Client: Which residue stands out at this site?

Consultant: An arginine on a strand of the target, a lipocalin-like domain-containing protein from Cytophagales. It forms a salt bridge with our starting nanobody. All structures and outcomes here are model predictions, untested by experiment.

Client: Here is the target: MKYLAYLAVAAGIALSSCHKKPTPAEPAPTLEGNWQGLDERQDMFDENNQLLSTYLMPYRTGLHAINFDEVDRLYTVYNNGAVVGRFSYWITDNRLQLQGGGEFVIEEHTKTKLVLRVRQDINTTRYLVRTRSYTR

And the starting nanobody: EVQLQASGGGLVQAGGSLRLSCAASRSIFSLNITGWYRQAPGKQRELVASILPSGITEYPDSVKGRFAISRDNAENTVYLQMNSLKPEDTAVYYCNTNDLLLRDFWGQGTQVTVSS

Modelled complex:
Amino acid sequence: MKYLAYLAVAAGIALSSCHKKPTPAEPAPTLEGNWQGLDERQDMFDENNQLLSTYLMPYRTGLHAINFDEVDRLYTVYNNGAVVGRFSYWITDNRLQLQGGGEFVIEEHTKTKLVLRVRQDINTTRYLVRTRSYTR
Amino acid sequence: EVQLQASGGGLVQAGGSLRLSCAASRSIFSLNITGWYRQAPGKQRELVASILPSGITEYPDSVKGRFAISRDNAENTVYLQMNSLKPEDTAVYYCNTNDLLLRDFWGQGTQVTVSS
């Protein structure tokens, strides 16, 4: 999903307001620091990409958290406060790649919200799309 | 880091039943997909049951109606109830789950032997 395409549509709508210049967009927020897991939405699809069901799985407080160290390019995963994984990471466009840990799509990233998405196959005819929400 | 232990296998006559257990070293099954797999000598490992965090279950046609996967989150255990067993069900049975990073963890297998 390209961020600029949505901004162009919004800018087109703003043409009806001629009284003041728009404020320049703020720089994109950093990933740096700690993010607390809130929940995960699980969408199950069939082999024709038809949505079959949706399940919202809340994380209890402290169950899941992540940290980005942008200086050292390290992604740390916490479960119940304990480190359960630490990976070198790279970001290309909206894709977060972990050395030895897979790939996530960064679906949303603001100062206080981060949404990561990943696909997981169940079998040859079913897969999940897991969409995780974080806050700080 | 997650340890899985499958148990409950044995020798049973055709038409009989067995219940396999997969115990986890910590609470993990409510957050992740868990599956039972089997492997006969010289064959590829095949999925025979899955249970999702939502509780939805899936089975291939070869075992549907005969096998049932279930989960007890309080006991950190997943079960496979196997009914109407056939000699073709003879295999080593394994449980598998993953973590939130989708890393796979496999238990040691338990042998199921179905005699005619």

Numbering is sequential along each chain, with no antibody scheme. What does L100N do in the nanobody's CDR3?

Consultant: Predicted binding is sharply reduced. Leucine rests against the target's H64 and R132, with a backbone hydrogen bond to R132. Asparagine loses these and meets the target's V77 instead, while CDR1 loses contact with the target's M57 and I122. Leucine's nonpolar bulk probably holds the loop in place.

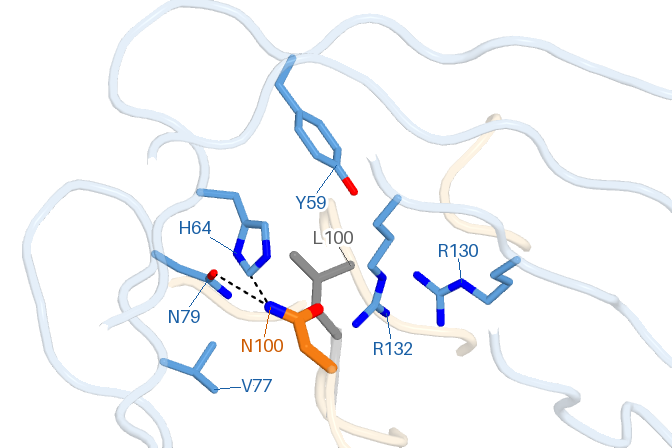
L100N near target Y59, H64, V77 and R132, with the old side chain gray, the new one orange and target residues blue. Dashes in these pictures mark polar contacts in a single prediction; the description keeps to bonds found in a majority of the models.

Client: And R103K, in the same loop?

Consultant: That is expected to hurt badly. Arginine hydrogen-bonds to the backbone of the target's V84, whereas lysine only grazes the target's F87. The nanobody shifts, reaching the target's N79 and N80 but leaving M57, I122 and Q42. Since the charge is kept, arginine's reach and hydrogen-bonding geometry seem to matter.

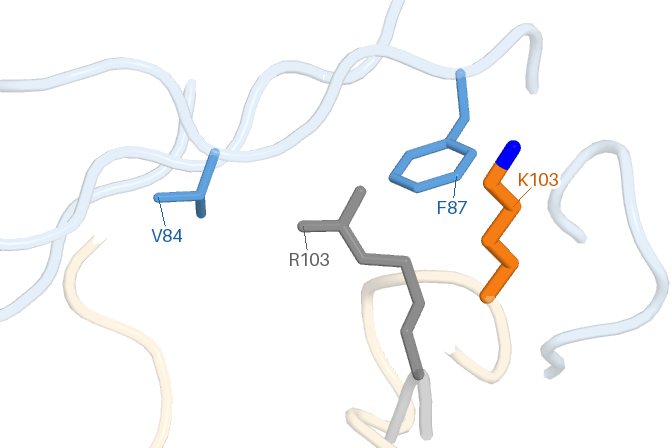
R103K with target V84 and F87.

Client: How does E58H fare in CDR2?

Consultant: Predicted binding falls steeply. E58 is the partner of that target arginine, R126. Histidine lacks the negative charge for a salt bridge, and the design has no reliable placement on the target.

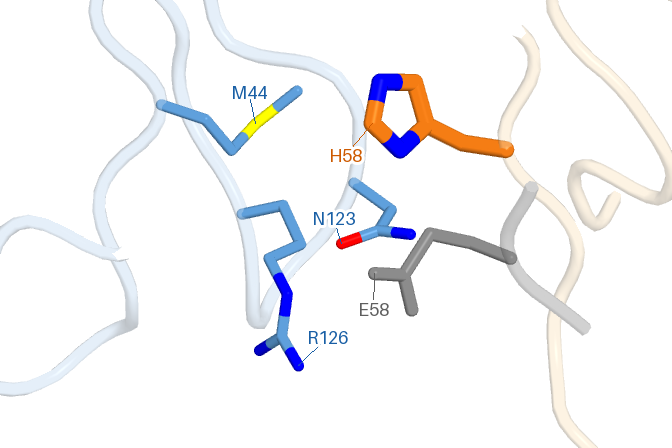
E58H with target M44, N123 and R126.

Client: What about E58A?

Consultant: It brings a large predicted loss, and the binding position is again uncertain. Alanine is too small to crowd anything, so losing the bridge to the target's R126 is the likelier cause.

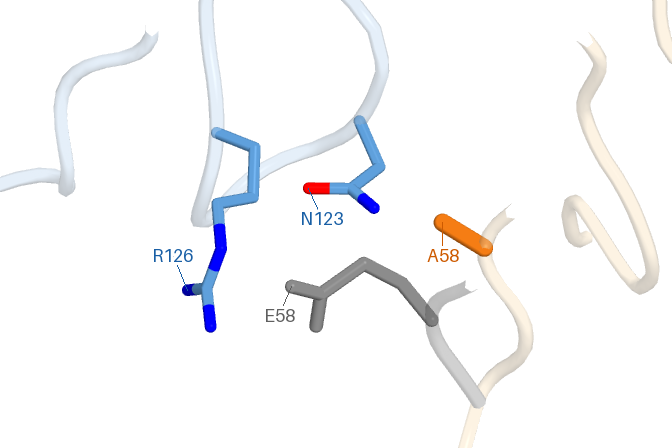
E58A with target N123 and R126.

Client: What happens with S30N in CDR1?

Consultant: Predicted binding is greatly reduced. Serine only brushes the target's M57, yet with asparagine the complex cannot be placed with confidence. So faint a contact does not explain the result.

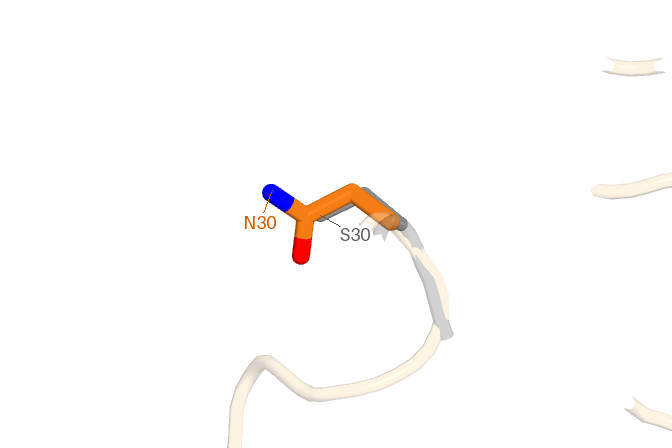
S30N laid onto the earlier design's pose, with no target residue close enough to draw.

Client: And P53S in CDR2?

Consultant: We expect it to hurt considerably. Proline sits against the target's Q42, while the serine design finds no dependable pose. Proline's ring restricts the backbone, so it may shape the loop as well as provide a contact.

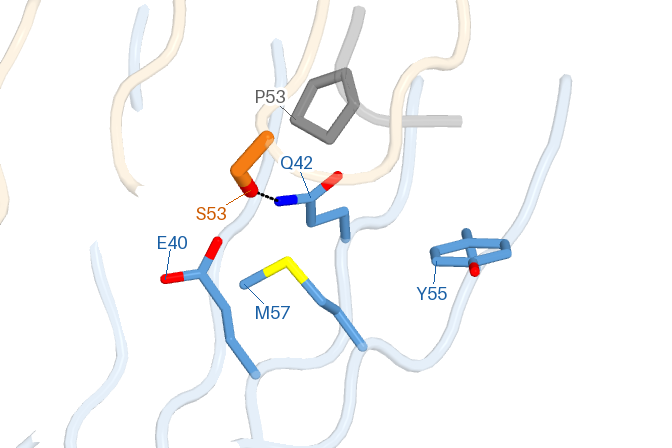
P53S with target E40, Q42, Y55 and M57.

Client: What does L102M do in CDR3?

Consultant: Predicted binding is improved, and this design becomes the current lead. Leucine touches the target's V118 and Q120. Methionine keeps both and adds the target's G102 and F104, perhaps because its longer, unbranched chain follows the surface better. Alongside it, the nanobody's L101 gains a backbone-to-backbone hydrogen bond with target G102, and its R103 settles against target G100.

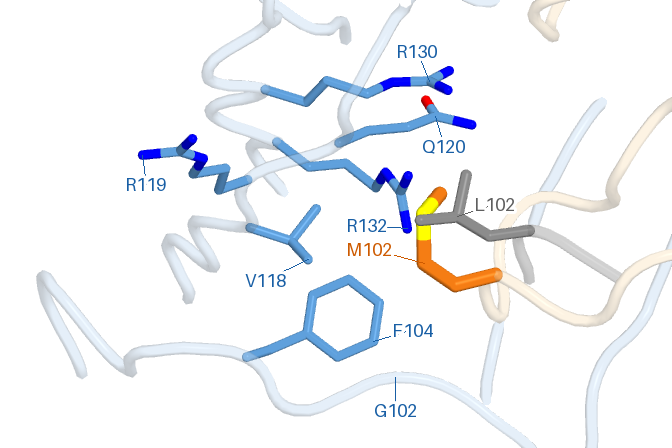
L102M with target G102, F104, V118 and Q120.

Client: Starting from that lead, how about L52F in CDR2?

Consultant: Predicted binding drops far below the current lead's. Leucine lies against the target's I122 and L128, a good nonpolar match. With phenylalanine no pose is convincing, possibly because a flat ring fits this patch poorly.

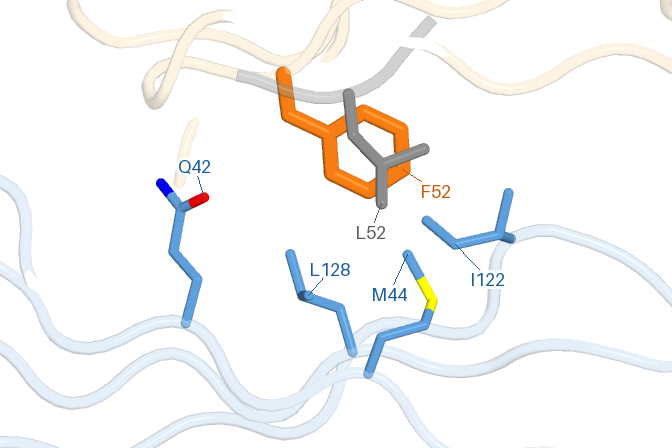
L52F with target Q42, M44, I122 and L128.

Client: And L52N?

Consultant: That is expected to hurt severely, and the placement is unresolved. Asparagine is near leucine's size, but its polar amide is probably a poor partner for the target's I122 and L128.

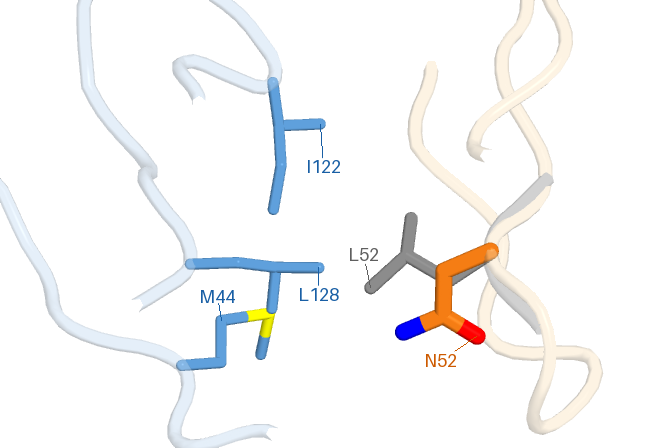
L52N laid onto the earlier design's pose, with target M44, I122 and L128.

Client: What about L52W?

Consultant: Predicted binding is heavily reduced, again without a trustworthy pose. Taken together, these changes suggest that the target's I122 and L128 suit a side chain that is both nonpolar and moderate in size.

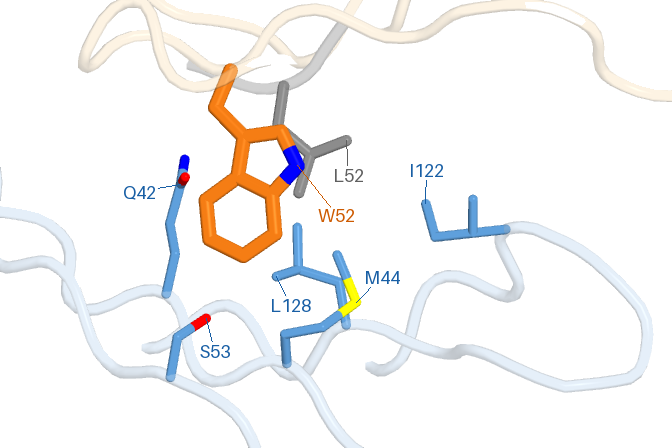
L52W with target Q42, M44, S53, I122 and L128.

Client: How does E58D compare with the current lead?

Consultant: Its predicted binding is much weaker. Aspartate keeps the salt bridge to the target's R126 and adds a hydrogen bond to N123. Other contacts rearrange, with some gains, but the nanobody's L52 leaves target I122 and its L101 leaves target L98. The shorter acid may pull the interface out of alignment, so glutamate's length appears to count along with its charge.

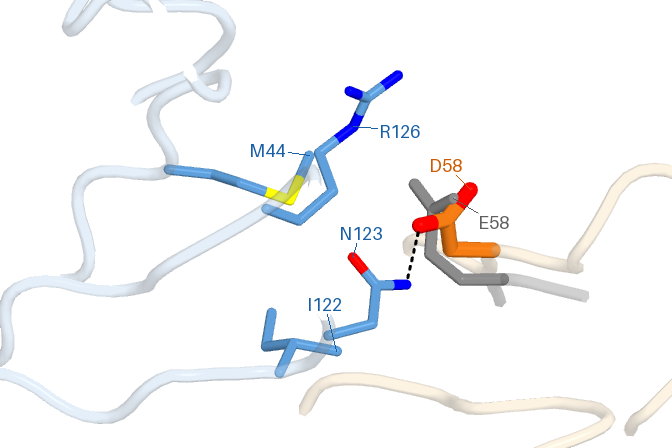
E58D with target M44, I122, N123 and R126.

Client: What comes of S30Q?

Consultant: Predicted binding is reduced, though less drastically. Glutamine reaches the target's L63, where serine only skims M57. Nearby contacts are traded: the nanobody's L31 moves from target M57 to H64, and its P53 from target Q42 to R130. Both amides tried here are larger than serine and may disturb how CDR1 sits.

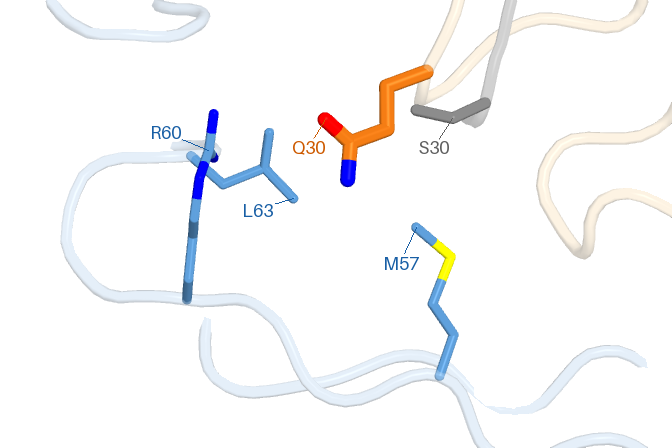
S30Q with target M57, R60 and L63.

Client: And N98L in CDR3?

Consultant: We expect it to hurt a great deal. In the current lead, asparagine hydrogen-bonds to the target's Q120. Leucine's side chain cannot do that, which may be why no clear binding position emerges.

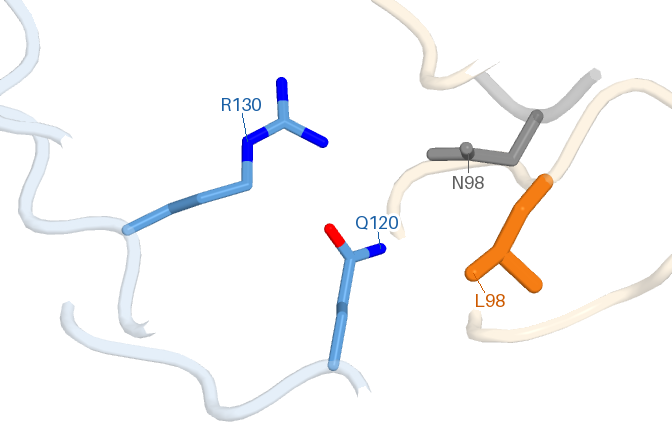
N98L with target Q120 and R130.

Client: What does P53Q do?

Consultant: Predicted binding is strongly reduced. The current lead's proline contacts the target's Q42 and M57, but the glutamine design has no well-defined pose. With both a short and a long polar replacement faring poorly, proline's rigid, nonpolar ring looks important.

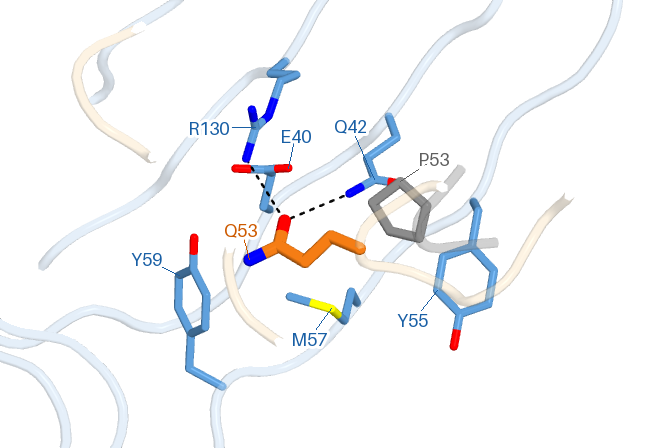
P53Q with target E40, Q42, Y55, M57, Y59 and R130.

Client: How about L101A in CDR3?

Consultant: It is expected to help, and the design becomes the current lead, carrying L102M with it. Leucine contacts the target's Y75, V77 and L98. Alanine gives these up, touches the target's F87 and keeps the backbone bond to target G102. The nanobody's R103 leaves target G100 and regains its hydrogen bond to the V84 backbone. A smaller side chain may let the loop seat more comfortably.

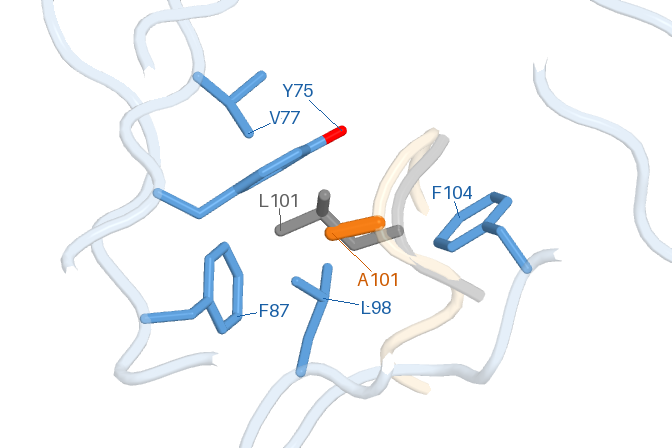
L101A with target Y75, V77, F87, L98 and F104.

Client: And N98F on that design?

Consultant: Predicted binding is reduced by a wide margin. Phenylalanine presses against the target's Q120 but loses asparagine's hydrogen bond to it. The nanobody's L31 also leaves target M57, and framework residue L47 leaves target N123. As with leucine, nonpolar bulk seems unable to replace the polar bond.

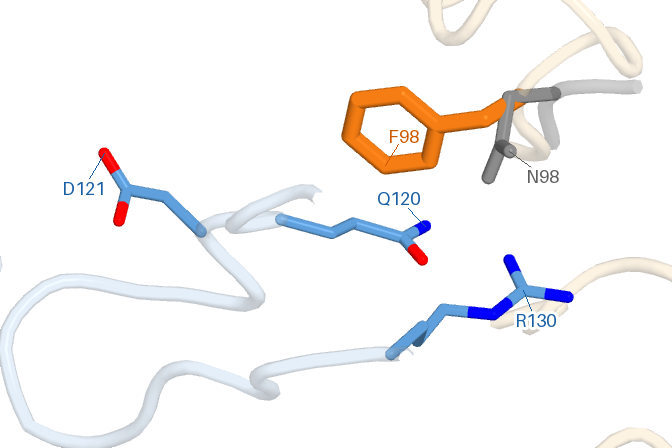
N98F with target Q120, D121 and R130.

Client: What does I33Q do in CDR1?

Consultant: Predicted binding is essentially unchanged, so the current lead stays. Isoleucine rests on the target's Q120 and L128, while glutamine hydrogen-bonds to Q120 and touches I122. The nanobody's Y37 and N98 gain hydrogen bonds to the target's I122 backbone and R130 respectively, but its L52 loses contact with I122. The gains and losses may cancel.

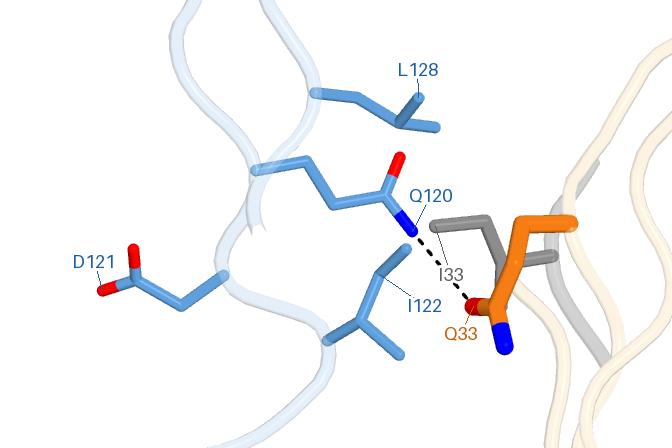
I33Q with target Q120, D121, I122 and L128.

Client: Which design is best overall?

Consultant: The one combining L101A and L102M. Its predicted binding is greatly improved over the start, and its interface is modelled with confidence.

Its sequence is: EVQLQASGGGLVQAGGSLRLSCAASRSIFSLNITGWYRQAPGKQRELVASILPSGITEYPDSVKGRFAISRDNAENTVYLQMNSLKPEDTAVYYCNTNDLAMRDFWGQGTQVTVSS

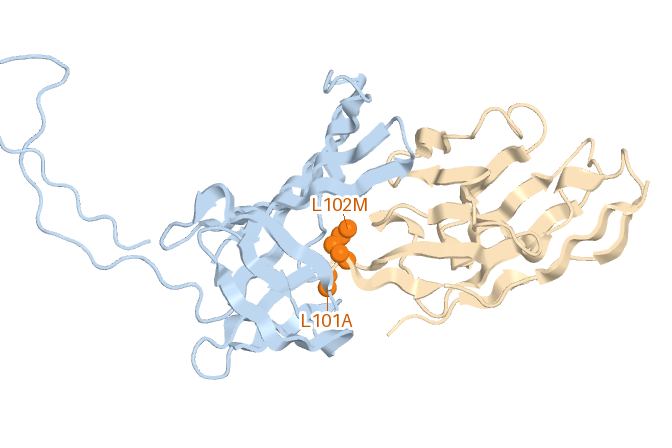
The final complex, with the target pale blue, the nanobody pale orange and the changed side chains A101 and M102 as orange spheres.

Client: So what does this target want from a binder?

Consultant: In CDR3, the predictions favor leucine at 100 against the target's H64 and R132, a small residue at 101 with its backbone bonded to target G102, and methionine at 102 reaching target F104 and V118. Around these, they favor asparagine at 98 for target Q120 and arginine at 103 for the target's V84 backbone.

In CDR2, they favor leucine at 52 on the target's I122 and L128, proline at 53 beside target Q42, and glutamate at 58 paired with target R126. In CDR1, serine is preferred at 30, while 33 accepts isoleucine or glutamine.

They argue against aromatic or polar residues at 52, larger amides at 30, nonpolar replacements at 98, and giving up the proline at 53 or the leucine at 100. Even swaps that keep the charge, E58D and R103K, are disfavored, so the target appears to need charged side chains of a particular reach and shape.